# Antibody variants against an Erysipelotrichaceae HIT family protein

The target was a HIT family protein from Erysipelotrichaceae: MDCIFCEIANGNIPGKTIYENDEVRVILDINPVSYGHALVLPKTHCDSLLECSEKTRNAVFEAAQKVGRHMEDVLGCDGINVLTNIREGAGQTVNHFHVHLIPRYTKKQKPDQLILEFGENDPMDLDQIASELIIKD

The starting antibody Fv, with VH and VL each numbered sequentially: VH: EVQLQQSGPELEKPGASVKISCMASGYTFDLFWINWVKQSNGKSLEWIGNILFKTGFTRYNQKFKDKATLTVDKSSSTAYMQLKSLTSEDSAVYYCARSEYDYEYFGEFDYWGQGTSVTVSS VL: DIVMTQSPATLSVTPGDRVSLSCRASQSIGNILHWYQQKSHESPRLLIKYASESGIPSRFSGSGSGSDFTLSINSVEPEDVGVYYCQNSYSAPATFGSGTKLEIK

Co-folded model of the target and the binder:
């Protein structure tokens, strides 16, 4: 199966790399929503966070932490949204696990066009939902 | 000026193959896709697949994976689509169209070739 | 695959009319939707990108996000005759609506 993120992560298709190790490549998003918007790409393929190995998951989030700290130091952002979409219904358009790092600039000192909208729902039965979702290990 | 010039009309017999060309000019090709689109009478446009000029990396609509093969010749700035095992269902106008390289999304198809008519005789 | 549904299939109008063409996606695609115009015997032409970015000519405008999108023509001119397609470019495969044919009465 052809995977564009595998090719980018392994250097076969160009990307603007800002960090790389044996397990991950971090690149700038080519259509950024904020100044410094980056993607953390594992070099080992998995479809999403739900399918990845512990090793891959740890490597991705270690890189996200390292790069995120660097973003605060260098860019002076006021925060960072860390986002990963799981499945098409949540906006995952490439079936390769990846994590967005989106620096935020609340005083518009740098470009920031991320808009998070949360609608309102009728009240939900939280007791029923909890009973359905409780995990017993 | 961005131009995509396609090869001329094709008339073929069932079972044959045809290779359509799309010559690109007027822009730096490095990070642009060439997309291929089928248009049949009475039907909407169907995306066949695309190819990145710089690397030859291809993506295919699964519907066309066993029908179409996309290639590029960088030295002539030409993209090709080969259609194999032709049937009457392959009779259509085929377009090439440019889009900017994006990691997650398809770009808009901002420039289109003039179209290549393929007719498969019954 | 994301299904793009256009309505109406045919729209017959008088020059000067303001018209609206509808496009609905089978799931949310944000604003990653484009509109194309195809005149008789011509290739499609990009008209509106990202749902609402300004079209050429300016009488064409787009609106909507998520799953419901509209192409508006402020004052129809005779040269606007043709078929209008919306396109999902959010995920593979890119998919097109079946088109709205615009005719002059």
């Amino acid at each position: 199966m052809d995977c564009i993120f595998c090719e980018i992560a392994n250097g076969n298709i160009p990307g603007k790399t800002i960090y790389e190790n044996d397990e991950v490549r971090v690149i700038l998003d080519i259509n950024p929503v904020s100044y410094g918007h980056a993607l953390v790409l594992p070099k080992t393929h998995c479809d999403s966070l739900l399918e990845c190995s512990e090793k891959t998951r740890n490597a991705v989030f270690e890189a996200a932490q390292k790069v995120g700290r660097h973003m605060e130091d260098v860019l002076g952002c006021d925060g960072i949204n860390v986002l990963t979409n799981i499945r098409e219904g949540a906006g995952q358009t490439v079936n390769h696990f990846h994590v967005h790092l989106i620096p935020r600039y609340t005083k518009k000192q740098k470009p920031d066009q991320l808009i998070l909208e949360f609608g309102e729902n009728d009240p939900m039965d939280l007791d029923q939902i909890a009973s359905e979702l409780i995990i017993k290990d | 000026e961005v131009q995509l010039q396609q090869s001329g009309p094709e008339l073929e017999k069932p079972g044959a193959s045809v290779k359509i060309s799309c010559m690109a000019s007027g822009y730096t090709f490095d990070l642009f896709w060439i997309n291929w689109v089928k248009q049949s009478n009475g039907k909407s446009l169907e995306w066949i697949g695309n190819i990145l000029f710089k690397t030859g990396f291809t993506r295919y609509n699964q519907k066309f994976k066993d029908k179409a093969t996309l290639t590029v010749d960088k030295s002539s700035s030409t993209a090709y689509m080969q259609l194999k095992s032709l049937t009457s269902e392959d009779s259509a106008v085929y377009y090439c169209a440019r889009s900017e390289y994006d990691y997650e999304y398809f770009g808009e198809f901002d420039y289109w070739g003039q179209g290549t008519s393929v007719t498969v005789s019954s | 695959d994301i299904v793009m549904t256009q309505s109406p299939a045919t729209l017959s109008v008088t020059p000067g009319d303001r018209v609206s063409l509808s496009c609905r996606a089978s799931q949310s695609i944000g604003n990653i939707l484009h509109w194309y115009q195809q005149k008789s015997h011509e290739s499609p032409r990009l008209l509106i990108k990202y749902a609402s970015e300004s079209g050429i000519p300016s009488r064409f405008s787009g609106s909507g996000s998520g799953s419901d999108f509209t192409l508006s023509i402020n004052s129809v001119e005779p040269e606007d005759v043709g078929v209008y397609y919306c396109q999902n470019s959010y995920s593979a495969p890119a998919t097109f609506g079946s088109g709205t044919k615009l005719e002059i009465k």

All structures and effects on binding described here were computed from predicted complexes, and none was measured.

## CDR-H3 and CDR-L3

The first candidate combined VH Y103H with VL Y90L. VH Tyr103 had rested against target Phe5, Ile8, Ile27 and Ile30, and VL Tyr90 against target Gly91 and Thr93. For this pair, predicted binding was far lower, and the starting design remained the current lead. The model could not place the antibody reliably. Shrinking two aromatic contacts may have cost too much buried surface, but neither mutation could be singled out.

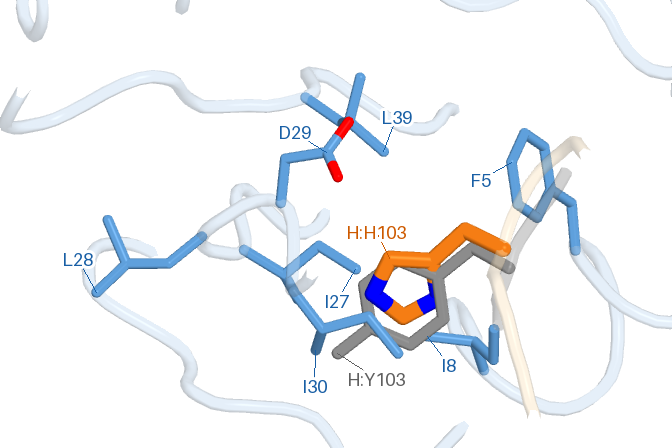
VH Y103H near target Phe5, Ile8, Ile27 and Ile30, with the old side chain gray, the new one orange and the target's residues blue. The close-ups each come from a single predicted structure, whose polar contacts are dashed; the text counts only contacts that most of the models share.

## CDR-H2 and the target's N-terminal region

VH T55V changed a threonine that lay against target Ile13. Predicted binding went up, and this candidate became the current lead. Val55 kept the contact, while VH Tyr101 traded target Ile13 for Ile30 and VL Ser91 lost touch with target Thr93. Valine resembles threonine with a methyl in place of the hydroxyl, which probably suited a nonpolar neighbor.

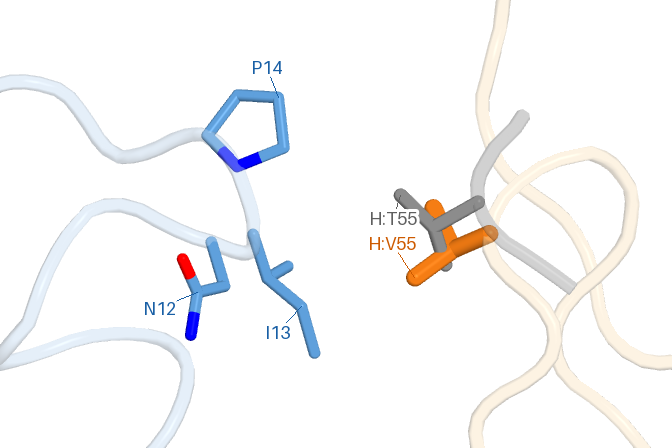
VH T55V beside target Asn12, Ile13 and Pro14.

VH F57L replaced a ring that spanned target Asp2, Cys3, Ile4, Glu7 and Ile13. With this mutation applied, modelled binding was reduced, and Phe57 stayed. Leucine still met the first three residues but missed Glu7 and Ile13, suggesting that the site needed the ring's breadth as well as its hydrophobicity.

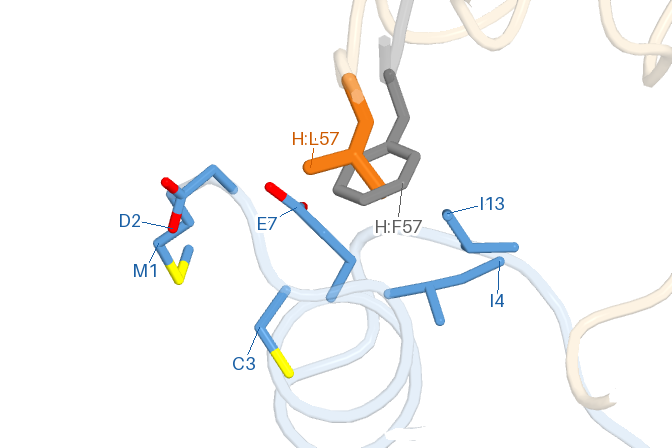
VH F57L among target Asp2, Cys3, Ile4, Glu7 and Ile13.

## Around target Asp29 and Ile4

VH E104K reversed the charge of a glutamate that sat near the like-charged target Asp29, touched Val94 and made a backbone hydrogen bond to Thr93. For this variant, predicted binding persisted essentially unchanged, so the current lead was kept. Lysine retained only the backbone bond, while VH Tyr103 gained a hydrogen bond to target Asp29. Lysine formed no salt bridge, and relieving the repulsion was apparently not enough by itself.

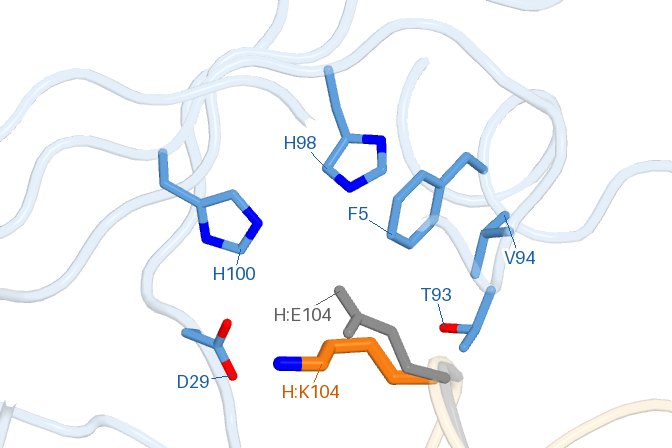
VH E104K near target Asp29, Thr93 and Val94.

VH W33F altered a CDR-H1 tryptophan that leaned on target Ile4. Computed binding was about steady, and the mutation was not adopted. The smaller ring only grazed Ile4, so close packing here probably contributed little.

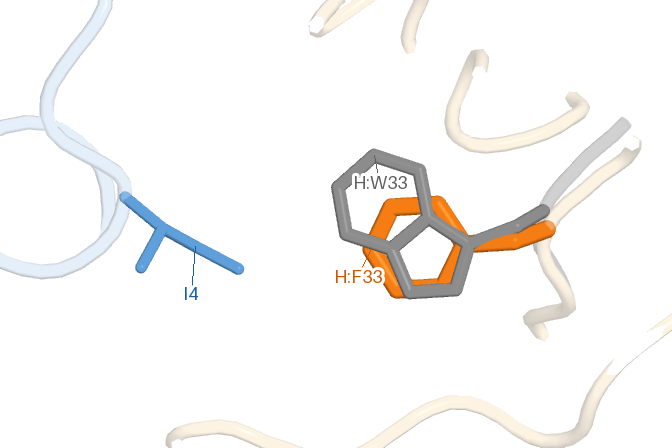
VH W33F beside target Ile4.

VH E104H came together with VL S89A. Glu104 still lay by target Asp29, Thr93 and Val94, whereas Ser89 had no consistent target contact. Predicted binding rose, and both mutations entered the current lead. His104 lay against Asp29 and hydrogen-bonded to it, keeping the backbone bond to Thr93. Ala89 made no lasting contact, but neighboring VL Tyr90 gained one with target Glu88. Replacing a repelling acid with a compact hydrogen-bond donor was a plausible explanation, although an indirect effect of Ala89 could not be excluded.

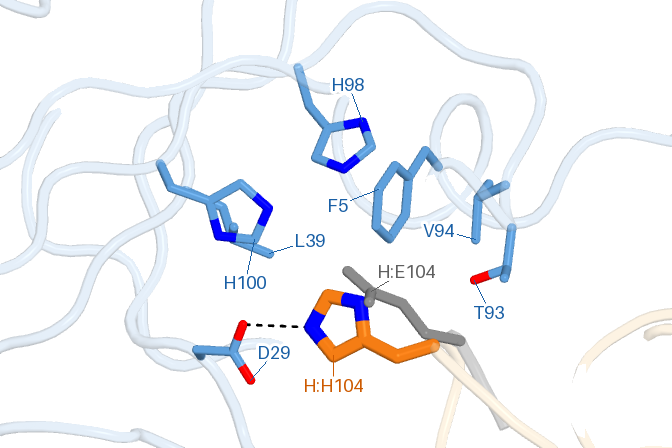
VH E104H near target Asp29, Leu39, Thr93 and Val94.

The next candidate paired VH L52Q with VH H104Y. Leu52 had covered target Ile13, and His104 had engaged target Asp29 and Thr93. With both applied, expected binding was greatly reduced, and neither was kept. No dependable binding geometry emerged. A polar amide against isoleucine and a bulkier ring at 104 were both possible causes.

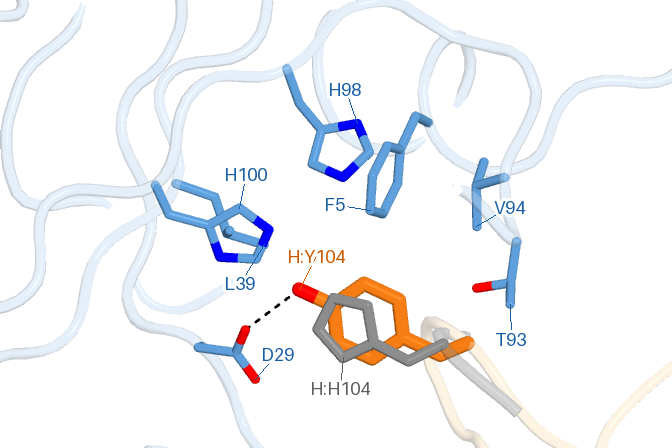
VH H104Y near target Phe5, Asp29, Leu39 and Thr93.

## The flanks of CDR-H3

VH F106S removed a ring that had no regular contact with the target. For this variant, predicted binding deteriorated, and Phe106 was retained. Serine made no steady contact either, but its neighbors shifted. VH Tyr103 exchanged target Ile4 for Ile27 and Asp29, and its hydrogen bond moved from the backbone of Ile30 to that of Leu28. VH His104 lost its packing against Asp29. Phe106 may therefore have supported the loop's shape.

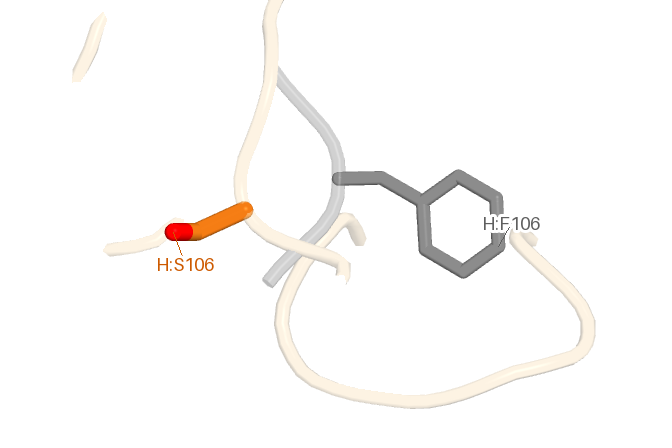
VH F106S, with no target residue close enough to be drawn.

VH Y101L changed a tyrosine that rested on target Ile30. Modelled binding was higher, and Leu101 joined the current lead. Leucine preserved that contact. VH Tyr103 picked up target Ile27 and Asp29 while giving up Ile4 and its bond to the Ile30 backbone, and VH Val55 lost target Ile13. A smaller aliphatic side chain may have fitted Ile30 better, but the contacts did not fully explain the gain, since Tyr103 had shifted similarly with F106S.

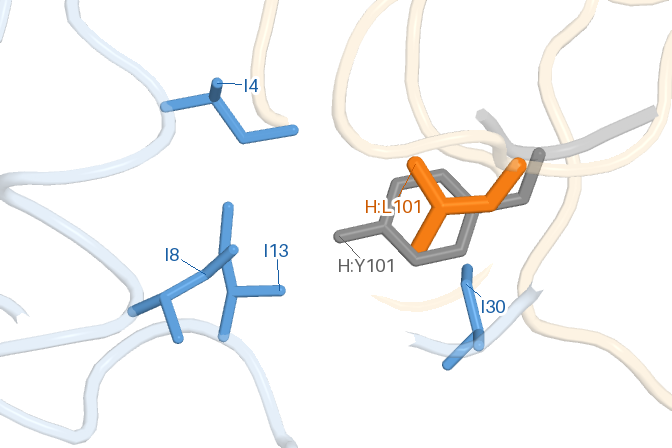
VH Y101L near target Ile4, Ile8, Ile13 and Ile30.

## Contacts across the heavy and light chain loops

VH F57R was combined with VL S91T. Phe57 had covered target Asp2, Cys3, Ile4, Glu7 and Ile13, and Ser91 had hydrogen-bonded to target Glu88. Predicted binding dropped far below the current lead's, and the pair was discarded. The complex could not be modelled with confidence. Despite the nearby acids, arginine may have been a poor substitute for a hydrophobic ring, though threonine's added methyl could also have interfered.

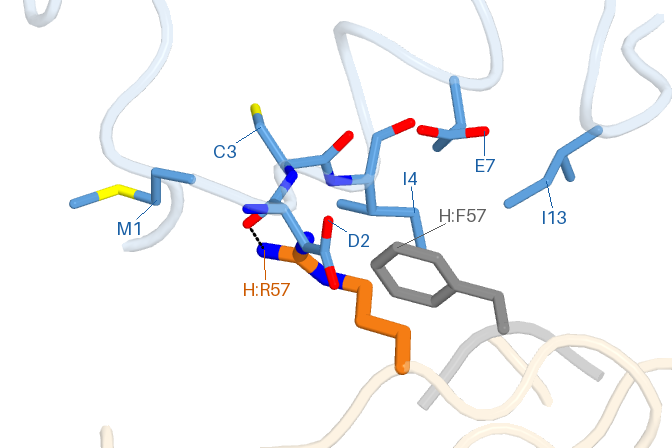
VH F57R among target Asp2, Cys3, Ile4, Glu7 and Ile13.

Another candidate carried VH K54V and VH Y103V. Lys54 had touched target Pro14, while Tyr103 reached target Phe5, Ile8, Ile27, Asp29, Ile30 and Leu39. With these applied, computed binding was sharply reduced, and the current lead stood. Val54 had no stable contact, and Val103 reached only Ile4 and Phe5. New contacts from VH Val55 to target Ile13 and VH His104 to target Phe5 did not compensate. An underfilled pocket at 103 would fit both this result and the Y103H candidate, although neither isolated that position.

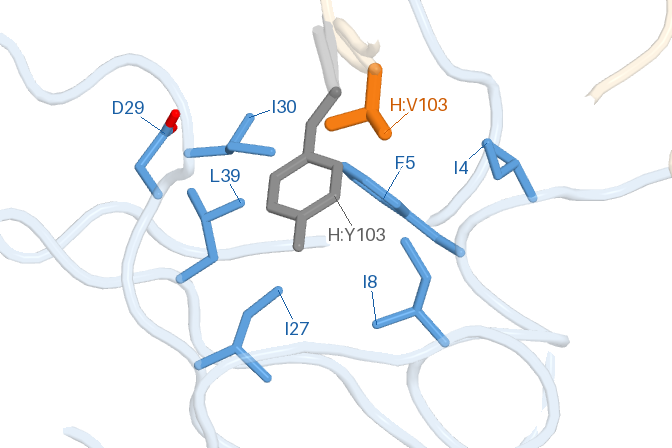
VH Y103V near target Ile4, Phe5, Ile8, Ile27, Ile30 and Leu39.

VH H104Y then appeared alone. The histidine had touched target Leu39 and hydrogen-bonded to Asp29 and, through backbone, to Thr93. For this variant, predicted binding weakened, and His104 stayed. Tyrosine kept those interactions and added packing against target Phe5, Asp29 and His100, but VH Asp102 lost its hydrogen bond to target Asn31. The larger ring perhaps displaced the loop, costing more than its extra contacts returned. The milder loss also hinted that L52Q had contributed to the earlier pair's decline.

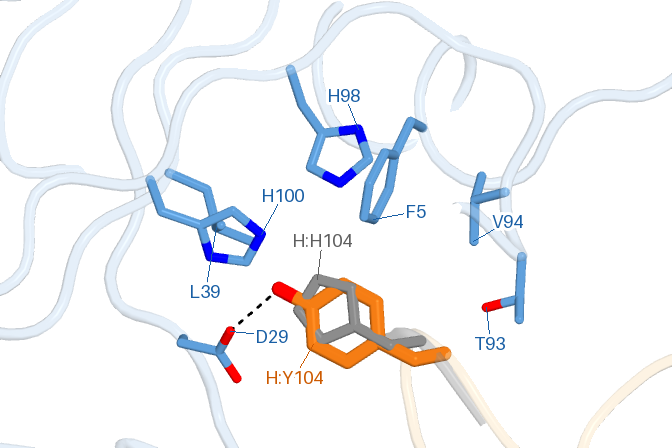
VH H104Y near target Phe5, Asp29, Leu39 and His100.

VH D102E was paired with VH H104G. Asp102 had bonded to target Asn31, and His104 had engaged target Asp29, Leu39 and Thr93. Expected binding was much lower, so neither mutation was carried forward. Glu102 still bonded to Asn31, but Gly104 merely brushed Thr93 and Val94. VH Tyr103 also lost target Asp29, and VH Tyr105 lost target Thr93. Glycine probably left a gap and loosened the loop, though the longer acid may have shared responsibility.

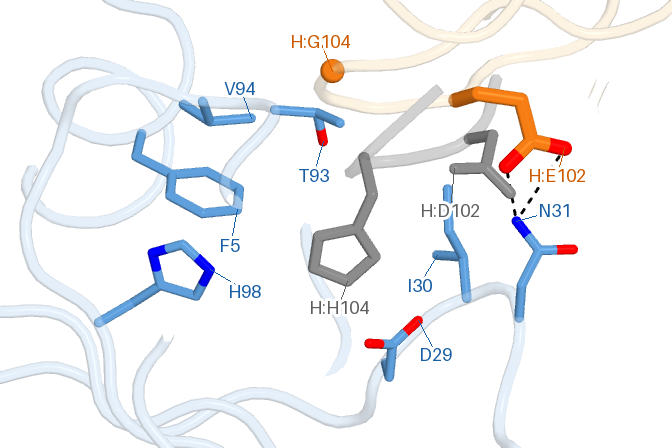
VH D102E and H104G near target Asp29, Asn31, Thr93 and Val94.

VH L31F came with VL Y90H. Leu31 had only skimmed target Pro14, while Tyr90 lay against target Glu88 and Thr93 and hydrogen-bonded to the backbones of Glu88 and Gly91. Predicted binding fell steeply, and the current lead was unchanged. Phe31 settled against Pro14, but His90 kept only a faint contact with Thr93. Losing tyrosine's reach and hydroxyl seemed the likelier cause, consistent with the Y90L candidate, though both tests involved a second mutation.

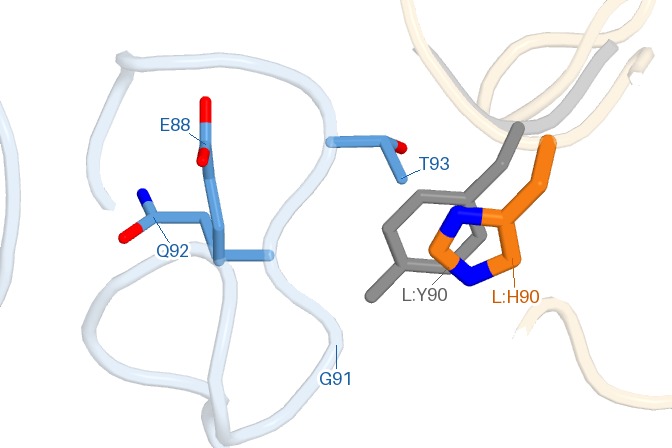
VL Y90H near target Glu88, Gly91 and Thr93.

## The complete interface

The best design carried VH T55V, Y101L and E104H with VL S89A. Its interface was modelled confidently, and its predicted binding was far better than the starting design's.

Its sequence was: VH: EVQLQQSGPELEKPGASVKISCMASGYTFDLFWINWVKQSNGKSLEWIGNILFKVGFTRYNQKFKDKATLTVDKSSSTAYMQLKSLTSEDSAVYYCARSELDYHYFGEFDYWGQGTSVTVSS VL: DIVMTQSPATLSVTPGDRVSLSCRASQSIGNILHWYQQKSHESPRLLIKYASESGIPSRFSGSGSGSDFTLSINSVEPEDVGVYYCQNAYSAPATFGSGTKLEIK

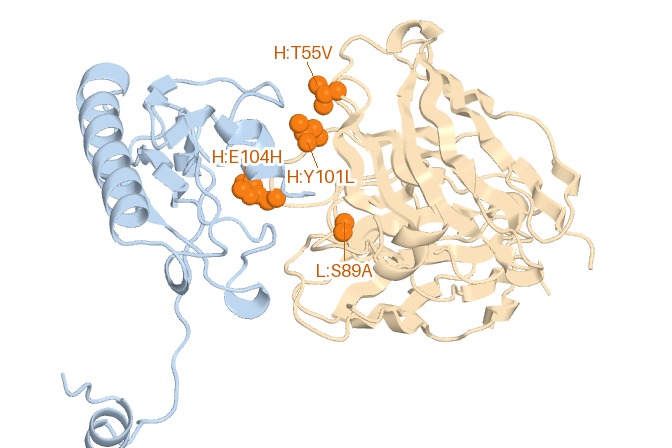
The whole final complex, with the target pale blue, the binder pale orange and side chains that differ from the start as orange spheres.

The predictions favored broad aromatic cover of the target's hydrophobic surfaces: VH Phe57 over target Ile4 and Ile13, and VH Tyr103 against target Phe5, Ile8, Ile27, Ile30 and Leu39. Aliphatic residues suited VH 55 and 101, and Leu52 remained on target Ile13. Polar contacts came from compact VH His104 at target Asp29, VH Asp102 at target Asn31, and VL Tyr90 and Ser91 around target Glu88.

The predictions disfavored leucine at VH 57, tyrosine at VH 104 and serine in place of the apparently supporting VH Phe106. On the weaker evidence of paired mutations, they also argued against shrinking VH Tyr103, VH His104 or VL Tyr90, and against polar or charged replacements at VH 52 and 57.